User: What chemical problem does a binder face on the SpoVT-AbrB domain-containing protein from Verrucomicrobiales?

Expert: The site mixes greasy side chains with lysines, arginines and a few acids, largely on helices. A binder has to cover nonpolar surface without leaving buried charges unpaired.

User: Here is the target: MIPQFKQYQGTFPYKTDSKNRVNVYPSWRPAQGEGISLMASVSEGVNILKVLTDEAVNYRLERIEKHATDPKEESRLKTKLKRHLRDASVNEQGKLLIPRDLAAHAGISPDSDVMLSAADSHFEIWNRAKYEEKFGTFAVPEIEDELGIF

And here is the starting minibinder: SVSDKFVKNVMKMKQLARKYGINASSPNAPFEMAFSKDPDVRRQFAALMGELAEILKEFAALPGKELQAELAQVKMDLGIYNEIMPGDDEDQ

Here is the predicted structure of the unmutated complex.
Amino acid sequence: MIPQFKQYQGTFPYKTDSKNRVNVYPSWRPAQGEGISLMASVSEGVNILKVLTDEAVNYRLERIEKHATDPKEESRLKTKLKRHLRDASVNEQGKLLIPRDLAAHAGISPDSDVMLSAADSHFEIWNRAKYEEKFGTFAVPEIEDELGIF
Amino acid sequence: SVSDKFVKNVMKMKQLARKYGINASSPNAPFEMAFSKDPDVRRQFAALMGELAEILKEFAALPGKELQAELAQVKMDLGIYNEIMPGDDEDQ
Repeated sequence: MIPQFKQYQGTFPYKTDSKNRVNVYPSWRPAQGEGISLMASVSEGVNILKVLTDEAVNYRLERIEKHATDPKEESRLKTKLKRHLRDASVNEQGKLLIPRDLAAHAGISPDSDVMLSAADSHFEIWNRAKYEEKFGTFAVPEIEDELGIF
Repeated sequence: SVSDKFVKNVMKMKQLARKYGINASSPNAPFEMAFSKDPDVRRQFAALMGELAEILKEFAALPGKELQAELAQVKMDLGIYNEIMPGDDEDQ
């Protein structure tokens, strides 16, 4: 059963500041006491960052436990997930600092344009030019052919 | 659930491929396992394909609303696995 994650809808253009911080759309900011993580990932063949709440991370761990073929595989997959995660926070001004190595992965520089894009259980931070190259300036609907089974 | 059975079957196939040095992300991986020169690979893959056939019969029996819910779960779970990328682990 898929838990009821925070409602993410839409796309929002933002610009990083000189310290490589970016405003987070207000309704996407973590609740009081809720932790968040950054994850280097790939979406639509483009290197991006995912922003995950503790709930989204815990759900992933639970699904790994459910589907791992044996305890060694479970441990391997959980370890691999955790290595991709970086603790993060949104400050009192609503800004998220993007660490240098994660920024390099996603092609994000200080004082540069980004796009924050909704997904099912999280939101994503894209280099804005790469986002617009892929989807134009208007977000396209998700398609169901993304299962990647074979 | 049917979705859990399906996702676990996919994970078993990927694990089989990795165990025998087959690129689990390749679209040719099922072919390489089905026609492997190693009869243990062929036997294990055939067993997983038989399991998959039974799982697909269960999907075929689901009413439309239930089917949509199970497919949404499959999409979510496979997306999690794809985030981890099986090729990034330390070698043994």

How much is known experimentally?

Expert: Nothing here is measured; all structures and effects on binding are computed. Each mutant is compared with the template, the best design up to that point.

User: What happens with D to N at position 4 and K to I at position 12?

Expert: This mutant ranks lower. The binder's D4 forms salt bridges with target R63 and K66, which neutral N4 trades for a hydrogen bond to R63. I12 rests against target T69 just as the lysine does. Lost charge pairing is the likelier cause, though neither change is seen alone.

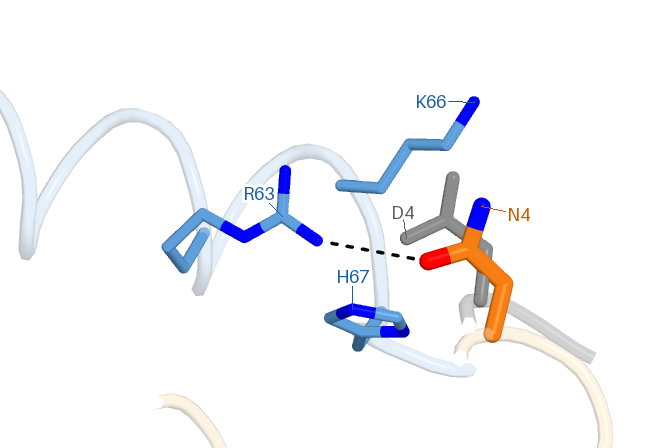
D to N at position 4 near target R63, K66 and H67, with the old side chain gray, the new orange and target residues blue. These views use one predicted model apiece and draw its polar contacts as dashes; the discussion ignores those that don't recur across predictions.

User: And K to R at position 8, with Y to W at position 81?

Expert: The predicted binding is about the same. R8 reaches the backbone of target K66, where the lysine only grazes the surface. W81 keeps the tyrosine's contact with target L77 and adds I64 and H67. Small losses elsewhere may offset these gains.

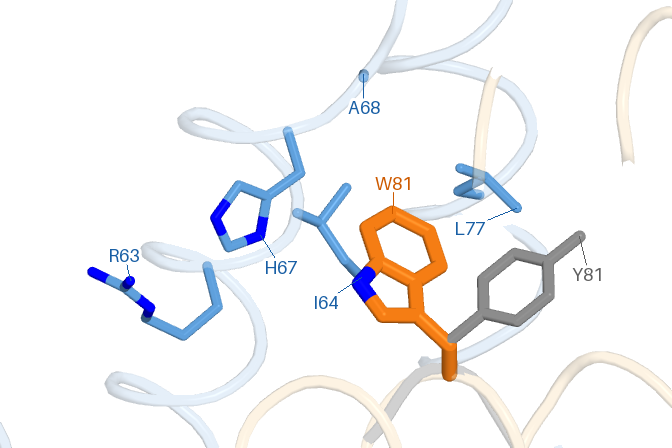
Y to W at position 81, with target R63, I64, H67, A68 and L77.

User: What about D to E at position 77, I to L at 80 and E to L at 90?

Expert: The calculation strongly disfavors them, and gives no reliable bound structure. In the template, D77 pairs with target R63, I80 lies against target Y59, R60 and R63, and E90 has no lasting contact. A longer acid or differently branched neighbor may spoil a close fit, but that is inference.

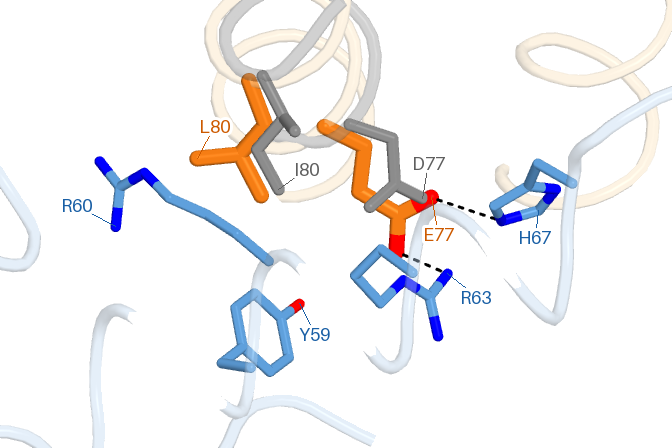
D to E at position 77 and I to L at 80, with target Y59, R60, R63 and H67.

User: Suppose we change E to L at position 83 and I to V at 84.

Expert: That is a far poorer predicted binder. L83 still touches target M39 but cannot make the glutamate's salt bridges to target K50 and R60. V84 keeps the isoleucine's partners, target L77, K80 and L81, so suspicion falls mainly on the missing acid.

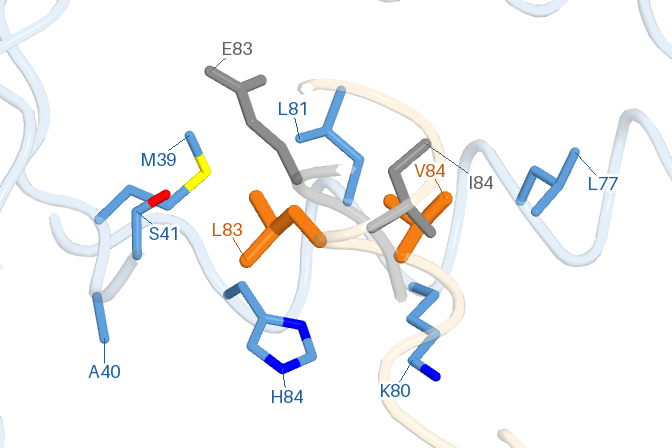
E to L at position 83 and I to V at 84, with target M39, L77, K80 and L81.

User: How about Q to K at position 15, M to L at 76 and P to A at 86?

Expert: Together they are predicted to boost binding, and this mutant becomes the template. On the binder's first helix, K15 replaces hydrogen bonds to target T69 and D70 with a salt bridge to D70. L76 stays against target Y59 but leaves I2. A86 only brushes the target, yet removing proline may free the backbone, and the binder's neighboring M85 now meets target K80. The credit cannot be divided.

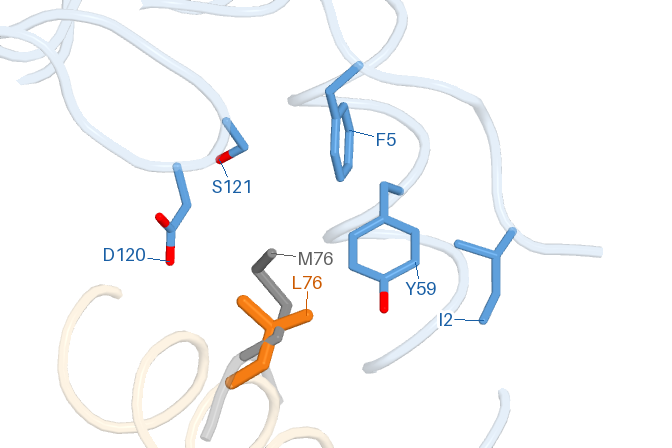
M to L at position 76, with target I2, F5 and Y59.

User: From there, what do E to G at position 54 and Y to M at 81 do?

Expert: The mutant ranks higher and is carried forward as the template. Position 54 stays out of the interface. In the binder's fourth helix, M81 gives up the tyrosine's contact with target L77 for R63, I64 and H67, plausibly because a flexible chain settles well among them. The binder's Q73 also regains hydrogen bonds to the target's N-terminal backbone. An indirect effect of G54 remains possible.

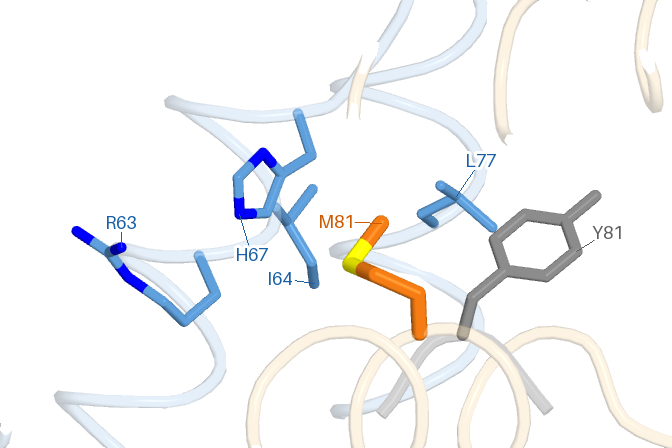
Y to M at position 81, with target R63, I64, H67 and L77.

User: What of A to S at position 72, E to D at 83 and M to W at 85?

Expert: These are expected to hurt. S72, like the alanine, only skims target I2. D83 retains the salt bridges to target K50 and R60 and adds a hydrogen bond to S41. W85 makes no lasting contact, losing the methionine's backbone bond to target K80. The binder's Q73 and D77 also shed hydrogen bonds, so the shorter acid need not be responsible.

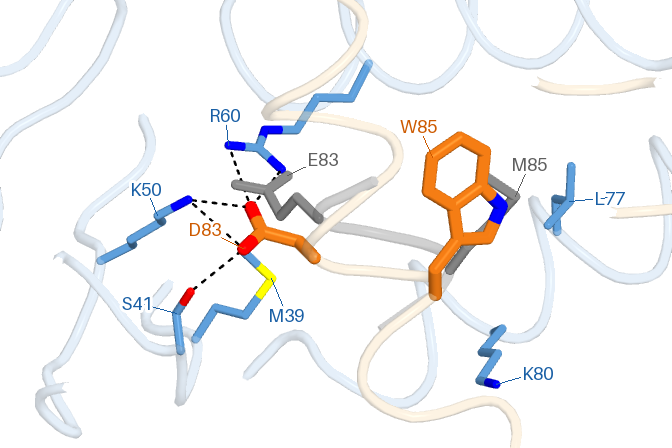
E to D at position 83 and M to W at 85, with target S41, K50, R60 and K80.

User: And I to L at position 80, M to L at 81 and E to S at 83?

Expert: The calculation disfavors this combination. Both leucines lose touch with target R63, while S83 offers target K50 only a hydrogen bond in place of the salt bridges to K50 and R60. Thinner packing and lost charge could both contribute.

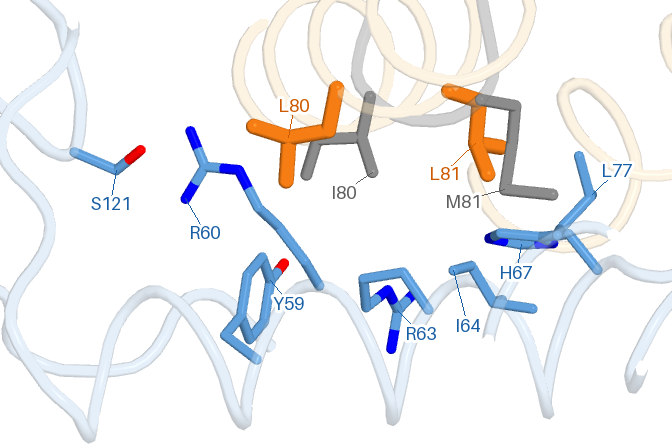
I to L at position 80 and M to L at 81, with target Y59, R60, R63, I64 and H67.

User: What follows from M to F at position 11 and D to F at 77?

Expert: They are predicted to diminish binding sharply, and no dependable complex emerges. The template's M11 leans on target H67, while D77 hydrogen-bonds to target Y59 and H67 and pairs with R63. A phenyl ring can supply none of those polar bonds, making position 77 the likelier trouble.

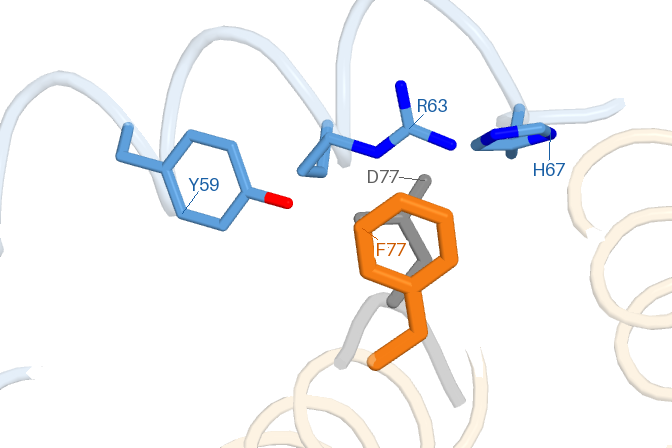
D to F at position 77, with target Y59, R63 and H67.

User: Consider M to S at position 11, Q to F at 73 and I to M at 80.

Expert: This one ranks much lower. S11 swaps packing against target H67 for a bond to its backbone. F73 covers target M1, I2 and P3 but forfeits the glutamine's hydrogen bonds to the M1 and I2 backbone and to Y59. M80 loses target R63, and the binder's E83 parts from target R60. The damage is probably shared.

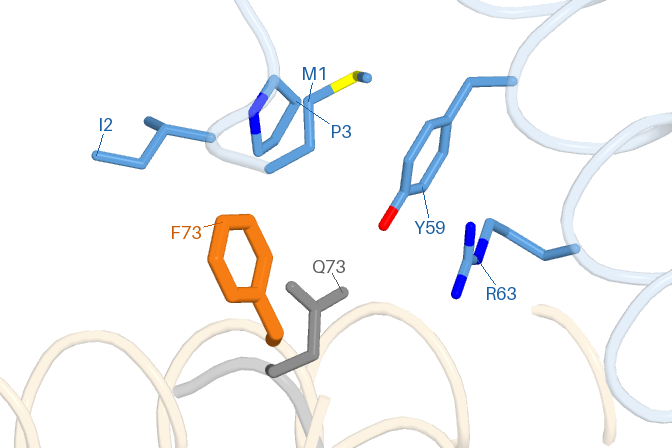
Q to F at position 73, with target M1, I2, P3, Y59 and R63.

User: What about F to Q at position 35 and E to A at 70?

Expert: The ranking hardly moves. Neither binder position holds a contact with the target before or after, which fits that result.

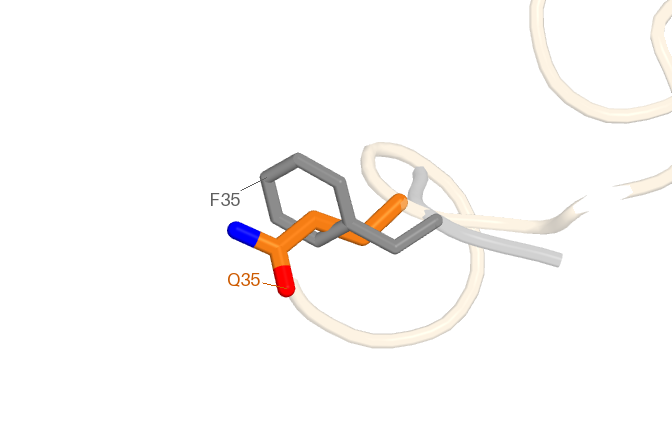
F to Q at position 35, with no target residue near enough to draw.

User: And V to N at position 7, M to F at 11 and Q to M at 73?

Expert: Predicted binding is greatly diminished. N7 still meets target H67, and F11 extends from H67 to target A68 and L77. M73 touches target M1 and I2 but, like phenylalanine, loses the glutamine's hydrogen bonds. The binder's D77 and I80 lose some packing too. The pattern suggests that position 73 needs a polar group.

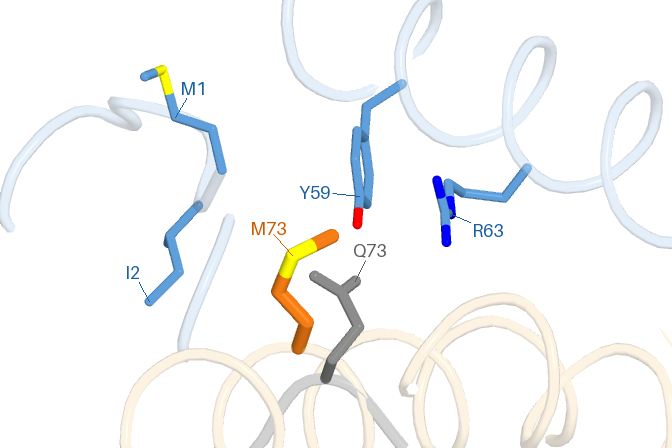
Q to M at position 73, with target M1, I2, Y59 and R63.

User: How do L to I at position 76 and E to R at 83 fare?

Expert: They make a much poorer predicted binder. I76 drifts from target I2 and Y59, which the template's leucine covers. R83 hydrogen-bonds to target S41, but the glutamate's salt bridges vanish, and a positive charge is likely unwelcome near target K50 and R60.

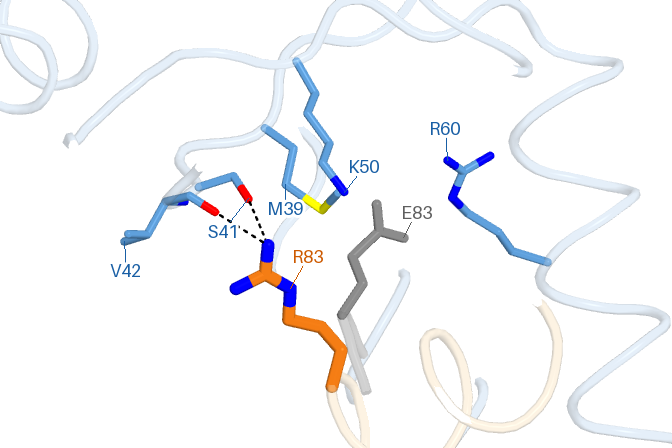
E to R at position 83, with target M39, S41, V42, K50 and R60.

User: Take R to F at position 18, I to K at 84 and M to W at 85.

Expert: The set is expected to hurt badly. F18 removes a like-charge approach to target R76 but makes no contact itself. K84 abandons the isoleucine's nonpolar partners, target I64, L77 and L81, and bonds through backbone to target S41. W85 moves onto target M39, L77 and L81 in a shifted pose. Its new packing apparently does not make up for displacing the isoleucine.

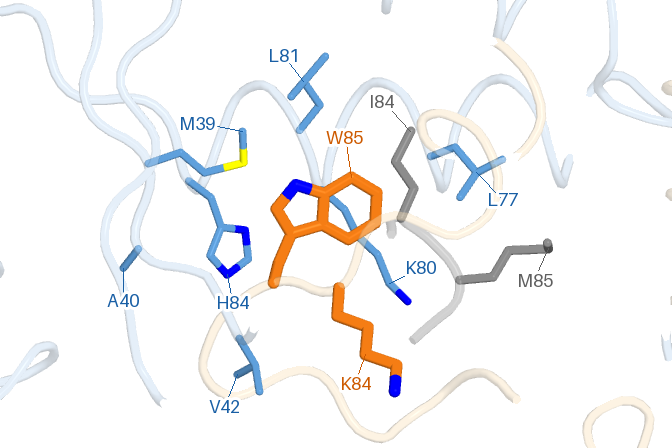
M to W at position 85 and I to K at 84, with the old binder overlaid on the new pose and target M39, L77, K80 and L81.

User: What comes of S to A at position 3 and I to F at 22?

Expert: The calculation is essentially indifferent. Both binder positions, one in the first helix and one in a loop, remain clear of the target.

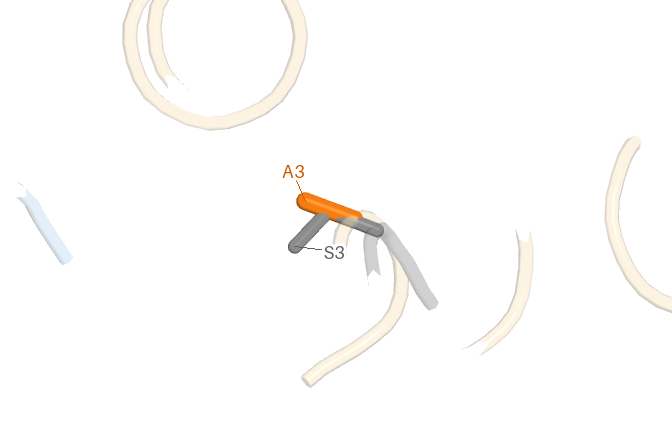
S to A at position 3, with no target residue within drawing range.

User: And A to Y at position 72, with Q to H at 73?

Expert: This mutant ranks about level with the template. Y72 turns a glancing contact with target I2 into packing against I2 and D120. H73 loses the bonds to the target's N-terminal backbone but keeps the one to Y59. That bond may suffice, or the tyrosine may compensate.

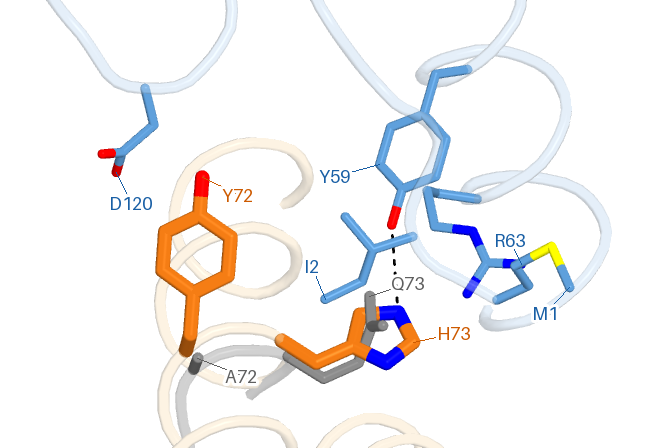
Q to H at position 73 and A to Y at 72, with target M1, I2, Y59 and D120.

User: Which design comes out best overall?

Expert: The template carrying K15, G54, L76, M81 and A86. It is a far better predicted binder than the start, with a confidently modelled interface.

Its sequence is: SVSDKFVKNVMKMKKLARKYGINASSPNAPFEMAFSKDPDVRRQFAALMGELAGILKEFAALPGKELQAELAQVKLDLGIMNEIMAGDDEDQ

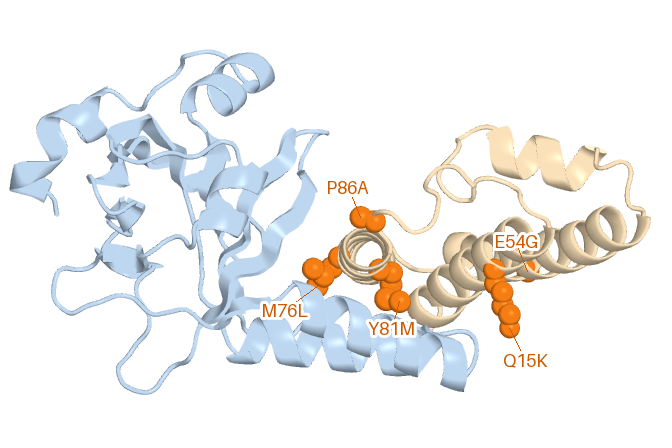
The final complex, with the target pale blue, the binder pale orange and side chains that differ from the start as orange spheres.

User: So what does this target want from a binder?

Expert: The predictions favor a fourth helix that interleaves polar and nonpolar side chains. It needs a hydrogen-bonding residue at 73 for target Y59 and the N-terminus, aspartate at 77 for target R63, and an acid at 83, with glutamate the safer choice, for target K50 and R60. Among these, the binder's L76, I80, M81 and I84 cover target I2, Y59, I64, L77 and L81. On the first helix, the favored pattern is an acid at 4 facing target R63, nonpolar residues at 7 and 11 against target H67, and lysine at 15 beside target D70.

The predictions argue against nonpolar residues at 73 or 77, removing or reversing the charge at 83, and lysine at 84. Even conservative swaps at 77 and 80 deserve caution. Because the changes come in groups, each of these preferences is an inference.